User: The target is a halobacterial output domain-containing protein from unclassified Halobacteriales.

Target sequence: MSQSTTIRMSEFDVEGTEPLSRTIYGAVAEAKGVDPLDLAPLAQVIDCDSLDKFVAQSSDNVTFSIQFEYAGCRVTITETEISIDPKEDS

Starting nanobody, numbered sequentially: EVQLVESGGGLVQAGGSLRLFCAASGFTLGDNMVAWLRQAPGKRREWVALITKQGGILYADSVKDRFTISRDNAKNTVSLQMNSLKPEDTAIYFCARFNPDEEVLWGQGTQVTVSS

Predicted starting complex, target first:
């Protein structure tokens, strides 16, 4: 049974000032039980700065479910949340 | 001054193929993330595929293994090869470029109609 972490776009967070990369790094490190400094740079997998712009410009009027693999986790980004799903077979 | 122009749309029977093109003028497309999106009648616009400036590629689950995005820097274009087309792929297809420093730039869209 896999364990996943879901991070909602919350009104209490400093929304818009935190890049998606920081959220993804923290959640993946926690899910894997590793030091964030041991993770490969997220920029090697995806262009986080442009992705931030896509999400900011699209969340009100575009349906999306962007999925990619990072550090043994499946990362899913939708208009309302970020989900981190660690692979069970690792 | 700067613009994106889509082309390659049309009418095709289910199971067929089309290739869409997104051509940029006034800027270098390869310095940007480029996405394809589509909007079916009466539905919200939905993301289809993207290619990053580093060449990373992602697809929506609904088109994975049927659609292929690619970039030709010499021609300053991005294309979308669409195979095994289904009636539910009928939509207006848009390309857009994204970068952290500029407003999103949208093309005008090209109609794809897949008949059963």
């Amino acid at each position: 049974m896999s364990q996943s972490t879901t991070i909602r776009m919350s009104e209490f967070d400093v929304e818009g000032t935190e890049p998606l990369s920081r959220t993804i790094y923290g959640a993946v490190a926690e899910a894997k039980g590793v030091d964030p400094l041991d993770l490969a740079p997220l920029a090697q997998v995806i262009d986080c700065d442009s992705l931030d712009k896509f999400v900011a410009q699209s969340s009100d009027n575009v349906t999306f479910s962007i999925q990619f693999e990072y550090a043994g986790c499946r990362v899913t980004i939708t208009e309302t949340e970020i989900s981190i799903d660690p692979k069970e077979d690792s | 001054e700067v613009q994106l122009v889509e082309s390659g749309g049309g009418l095709v029977q289910a199971g067929g193929s089309l290739r869409l093109f997104c051509a940029a003028s006034g800027f270098t497309l390869g310095d940007n993330m480029v996405a394809w999106l589509r909007q079916a009648p009466g539905k919200r616009r939905e993301w289809v595929a993207l290619i990053t400036k580093q060449g990373g590629i992602l697809y929506a689950d609904s088109v994975k293994d049927r659609f292929t995005i690619s970039r030709d820097n010499a021609k300053n274009t991005v294309s979308l090869q669409m195979n095994s087309l289904k009636p539910e792929d009928t939509a207006i297809y848009f390309c857009a470029r994204f970068n952290p420093d500029e407003e999103v730039l949208w093309g005008q869209g090209t109609q794809v109609t897949v008949s059963s």

Reply: All structures and binding effects here are computed and would need confirming by experiment.

User: After K53P/F98Q, is the binder predicted to bind more or less avidly?

Reply: Far less avidly, it seems. Binder Lys53 in CDR2 only grazes target Asp47, while Phe98 in CDR3 rests against target Lys53 and Phe54. The mutant has no reliable pose. Losing the ring or constraining CDR2 with proline could each be responsible.

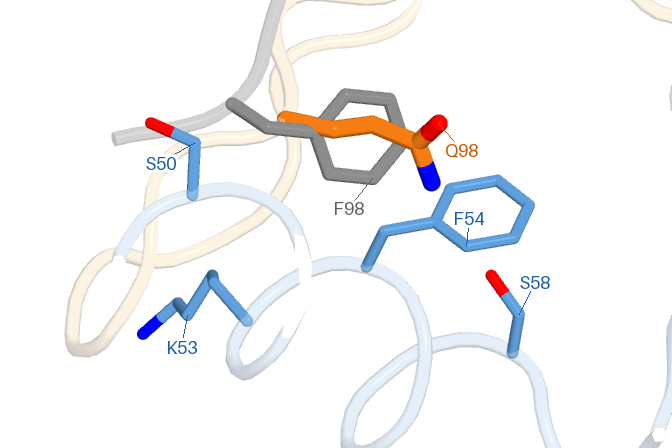
F98Q beside target Lys53 and Phe54, with the old side chain gray, the new one orange and target residues blue. Dashes in these pictures mark polar contacts in a single prediction; the description keeps to bonds found in a majority of the models.

User: Is it true that G56S/F98Y would leave predicted binding unaffected?

Reply: No, it would rise. In CDR2, Ser56 brushes target Val45, where glycine had no steady contact. Tyr98 keeps a ring against target Phe54, though its packing on target Lys53 goes, as does that of binder Arg45 on target Val62. The contacts don't explain the gain well. This mutant becomes the template, the design that further changes build on.

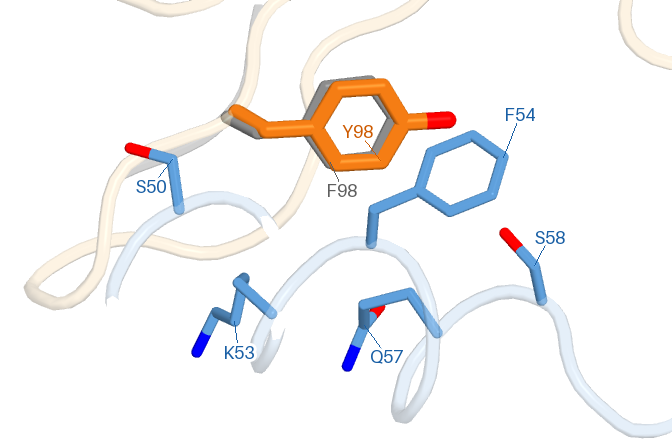
F98Y near target Lys53, Phe54 and Gln57.

User: Does Y98L/P100S weaken modelled binding?

Reply: Yes, greatly. In the template's CDR3, Tyr98 lies against target Phe54 and Pro100 against target Asp49. The mutant finds no dependable placement, perhaps because it gives up both a flat aromatic surface and proline's rigidity.

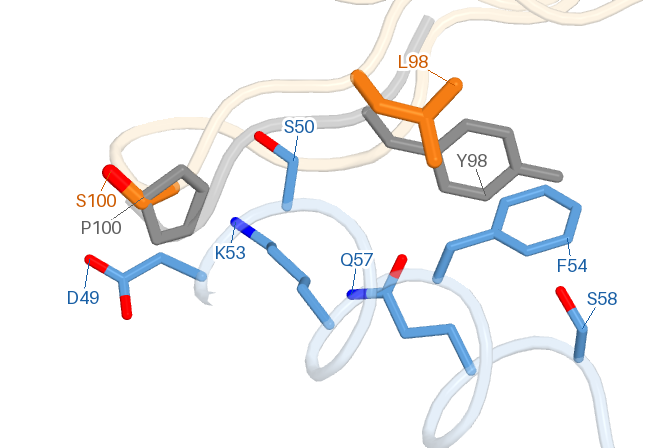
Y98L/P100S near target Asp49 and Phe54.

User: Identify the impact of T52K/E103Q on predicted binding strength.

Reply: It decreases sharply. Binder Thr52 in CDR2 touches target Asp47, and Glu103 in CDR3 hydrogen-bonds to target Gln57. Lysine might seem a natural partner for aspartate, yet no convincing complex emerges. It may be too long for this spot, though Gln103 could also contribute.

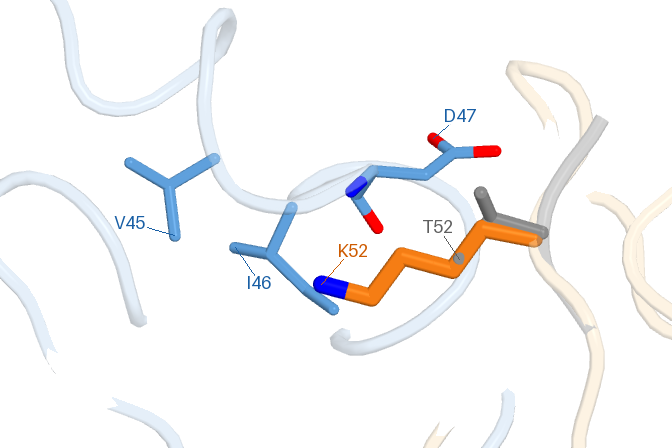
T52K beside target Val45, Ile46 and Asp47.

User: Does L50F/Y98D reduce the expected affinity?

Reply: Yes, substantially, and the pose becomes uncertain. Binder Leu50 in CDR2 only skims target Ile66, so a larger ring there is hard to judge. Aspartate at binder position 98 would put a charge against the nonpolar target Phe54, which is probably costly.

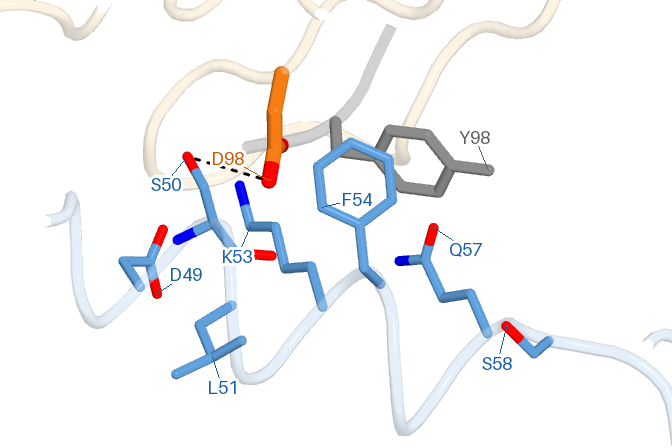
Y98D near target Ser50, Lys53 and Phe54.

User: After P100A/E102L, is modelled binding more or less avid?

Reply: Less avid, it seems. Binder Ala100 loses proline's contact with target Asp49 and just reaches target Lys53. Leu102 trades a backbone hydrogen bond to target Lys53 for one to target Gln57, and leans on both. Contacts also appear elsewhere, including a hydrogen bond from binder Thr52 to target Asp47, but more contacts need not mean a better fit.

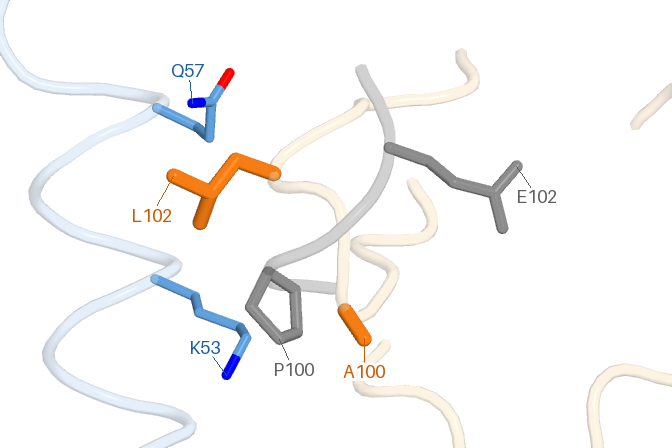
P100A/E102L beside target Lys53 and Gln57.

User: Is it true that L58F/P100L would leave predicted binding unaffected?

Reply: No, it would drop. Binder Leu58 in CDR2 nestles against target Phe68, whereas phenylalanine meets target Ile46 and Ile66 instead. Leu100, like alanine, lets go of target Asp49. Either lost contact could matter.

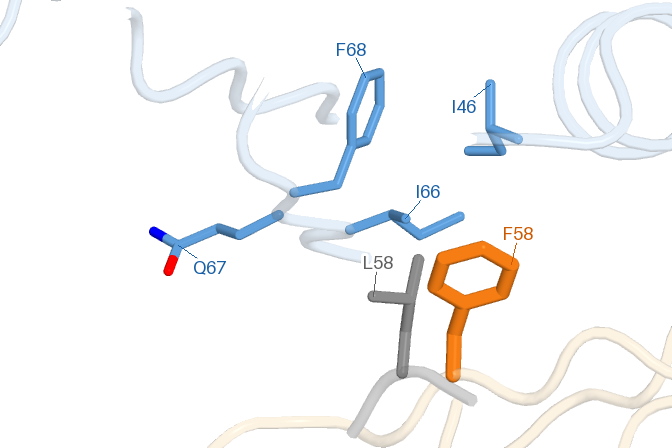
L58F among target Ile46, Ile66 and Phe68.

User: Does Y98E/E103N weaken computed binding?

Reply: Yes, severely, leaving no trustworthy pose. The binder loses the ring that covers target Phe54 and the glutamate that bonds to target Gln57. As with aspartate, a charge at position 98 probably suits that hydrophobic surface poorly.

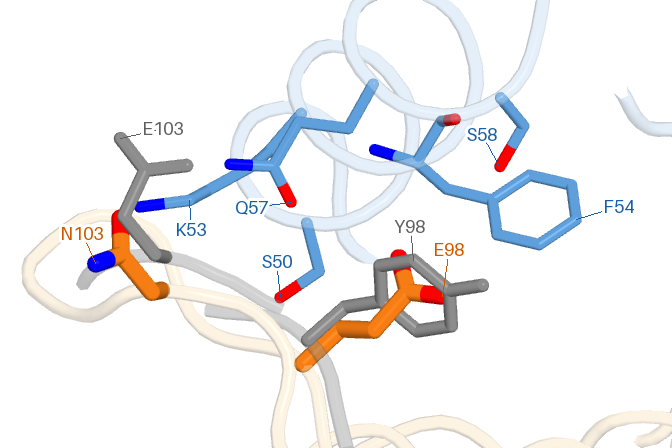
Y98E/E103N near target Phe54 and Gln57.

User: Identify the impact of M33F/E103P on predicted binding strength.

Reply: It is essentially unaffected. Binder Met33 in CDR1 touches target Ser50 and Phe54, and phenylalanine extends that to target Asp47 and Leu51. Pro103 gives up the hydrogen bond to target Gln57. The effects may cancel, or both may be small. The template stays.

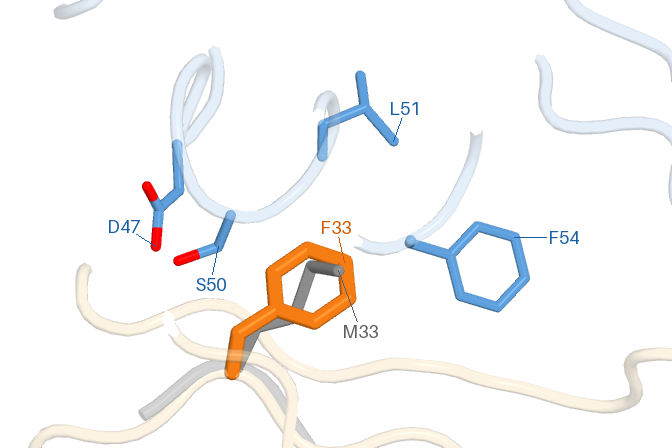
M33F among target Asp47, Ser50, Leu51 and Phe54.

User: Does Q54N/L58N reduce the modelled affinity?

Reply: Yes, it does. In CDR2, binder Asn54 swaps glutamine's contact with target Asp47 for a hydrogen bond to the backbone of target Ala43. Asn58 leaves target Phe68, touching target Ile66 and bonding to the backbone of target Gln67. Polar bonds may not repay the lost hydrophobic contact.

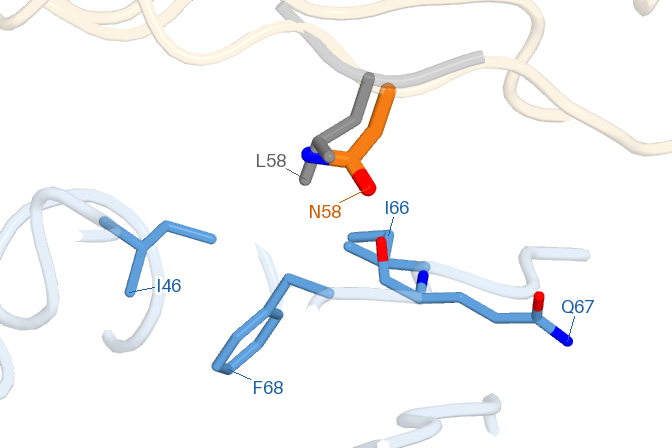
L58N near target Ile66, Gln67 and Phe68.

User: After Y98R/P100A, is predicted binding more or less avid?

Reply: Much less avid, apparently, with no settled pose. The residues that meet target Phe54 and Asp49 are both replaced. Binder Ala100 still allowed a pose alongside Leu102, so suspicion falls on Arg98, whose positive charge would sit near target Lys53.

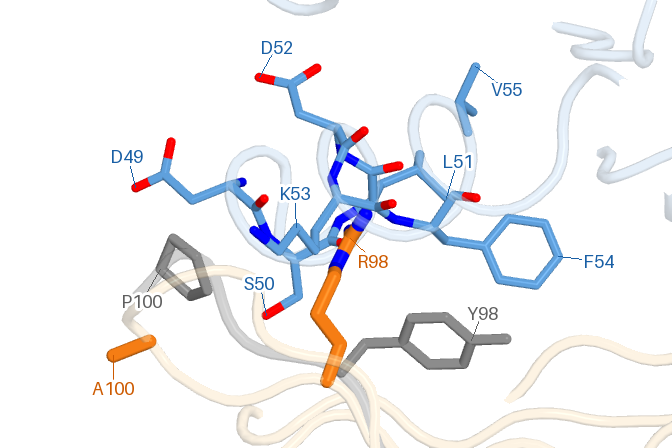
Y98R/P100A near target Asp49, Lys53 and Phe54.

User: Is it true that K53I/E103I would leave expected binding unaffected?

Reply: No, it would fall. Neither isoleucine keeps steady contact, so the binder loses its light touch on target Asp47 and its hydrogen bond to target Gln57. Binder Pro100 and Glu102 also release target Asp49 and Lys53, suggesting that CDR3 shifts.

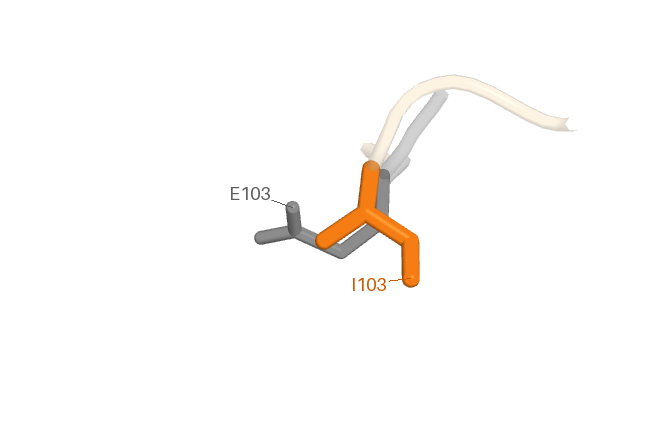
E103I, with no target residue close enough to draw.

User: Does T52H/Y98I weaken predicted binding?

Reply: Yes, it does. Binder His52 keeps threonine's contact with target Asp47, bonds to its backbone and reaches target Ile46. Ile98 still meets target Phe54 and adds target Ser50, but binder Leu37 loses target Val62. Isoleucine may be an imperfect substitute for a ring, or histidine too bulky.

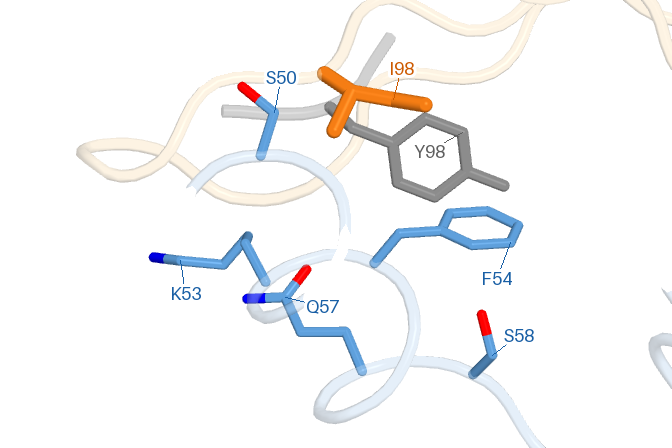
Y98I near target Ser50 and Phe54.

User: Identify the impact of M33Q/L58H on computed binding strength.

Reply: It decreases steeply, and no credible pose remains. Binder Met33 and Leu58 lie against target Phe54 and Phe68, respectively. Making both more polar probably deprives those rings of suitable partners.

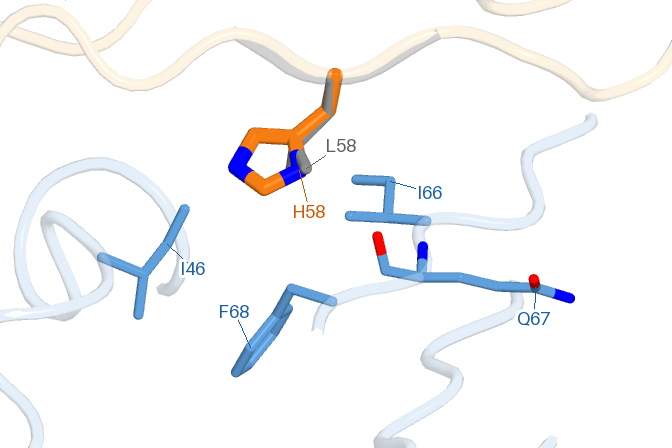
L58H near target Ile66 and Phe68.

User: Does N32Y/T52G reduce the predicted affinity?

Reply: No, it raises it. Tyr32 in CDR1, like the asparagine before it, has no steady target contact, and Gly52 touches target Asp47 less than threonine did. However, binder Lys53 now forms a salt bridge and a backbone hydrogen bond with that aspartate, and binder Met33 reaches it too. Glycine may let CDR2 settle closer, though Tyr32 could help indirectly. This is the new template.

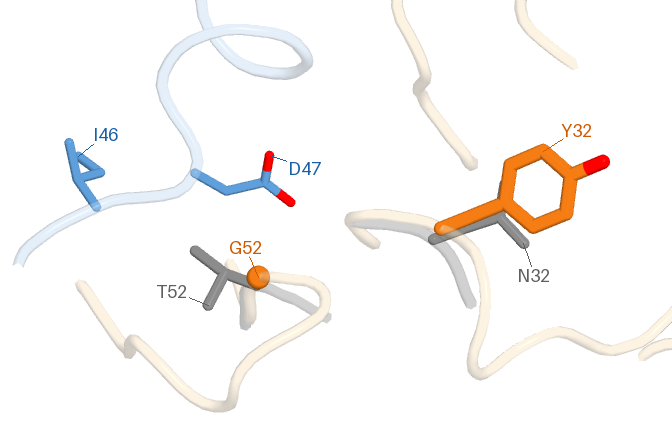
N32Y/T52G, with target Ile46 and Asp47.

User: After G52A/Q54L, is modelled binding more or less avid?

Reply: Less avid, it seems. Binder Leu54 only grazes target Ala43, as glutamine did, and Ala52 brushes target Ile46 as well as Asp47. Binder Ser56 gains a hydrogen bond, but binder Lys53 loses its packing and backbone bond to target Asp47. Even a methyl group may crowd this loop, although leucine's part can't be separated.

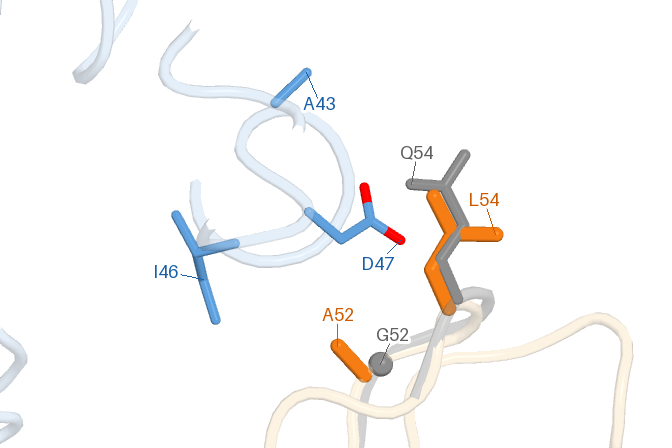
G52A/Q54L near target Ala43, Ile46 and Asp47.

User: Is it true that G52N/Y98V would leave predicted binding unaffected?

Reply: No, it would drop steeply. Binder Asn52 bonds to the backbone of target Asp47, but binder Lys53 loses its own backbone bond to that residue. Val98 still touches target Lys53 and Phe54, yet lacks the backbone bond to target Ser50 that Tyr98 makes in this template. Framework Trp47 also loses target Phe54, so both patches appear disturbed.

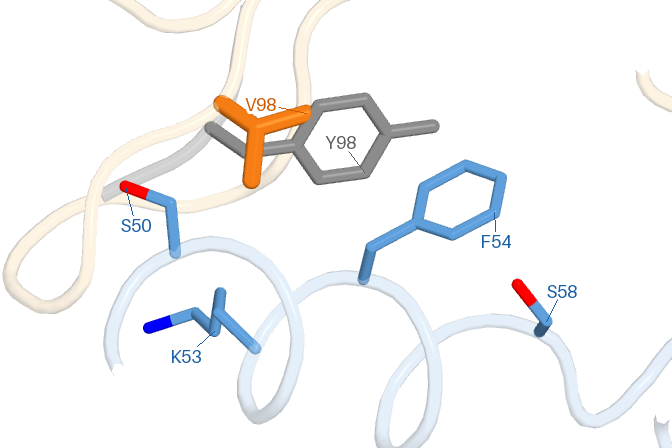
Y98V near target Ser50, Lys53 and Phe54.

User: Does K53R/Q54N weaken modelled binding?

Reply: No, it strengthens it. Binder Arg53 preserves lysine's salt bridge and backbone bond with target Asp47 and its hydrogen bond to target Ser50. Where glutamine hardly reached target Ala43, Asn54 bonds to the backbones of target Ala43 and Ile46 and rests against Asp47. Binder Ser56 also gains contact with target Ile46, though Tyr98 loses its bond to target Ser50. The shorter amide plausibly fits this loop better, but it also appeared in the poorer Q54N/L58N mutant, so context matters and arginine may share the credit. Both changes are kept.

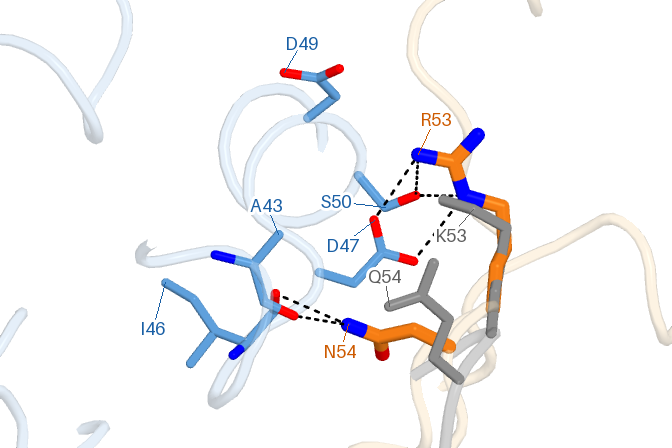
K53R/Q54N near target Ala43, Ile46, Asp47 and Ser50.

User: Which design is best overall?

Reply: That last mutant, which carries N32Y/T52G/K53R/Q54N/G56S/F98Y. It has a confidently modelled interface and is predicted to bind far better than the starting nanobody.

Final sequence: EVQLVESGGGLVQAGGSLRLFCAASGFTLGDYMVAWLRQAPGKRREWVALIGRNGSILYADSVKDRFTISRDNAKNTVSLQMNSLKPEDTAIYFCARYNPDEEVLWGQGTQVTVSS

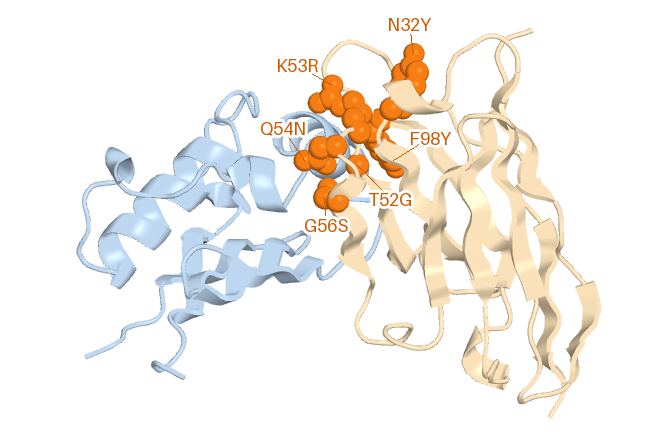
The final complex, with the target pale blue, the binder pale orange and the changed side chains as orange spheres.

User: What does this target want from a binder?

Reply: The predictions favor hydrophobic cover for target Phe54, supplied by binder Met33, Trp47 and an aromatic residue at position 98. Every mutant without that ring fares worse, although each carries a second change. They also favor binder Leu58 against target Phe68 and Pro100 against target Asp49. The framework holds target Val62 through Ile66 with Leu37, Arg45 and Trp47, including backbone hydrogen bonds to target Thr63, though those binder positions are never varied.

Around target Asp47, the favored CDR2 is compact and polar, with glycine at 52, a positive side chain at 53, and asparagine at 54 and serine at 56 to bond with the target's backbone. The predictions argue against bulk at binder position 52, charged or aliphatic residues at 98, polar residues at 58, and replacing Pro100.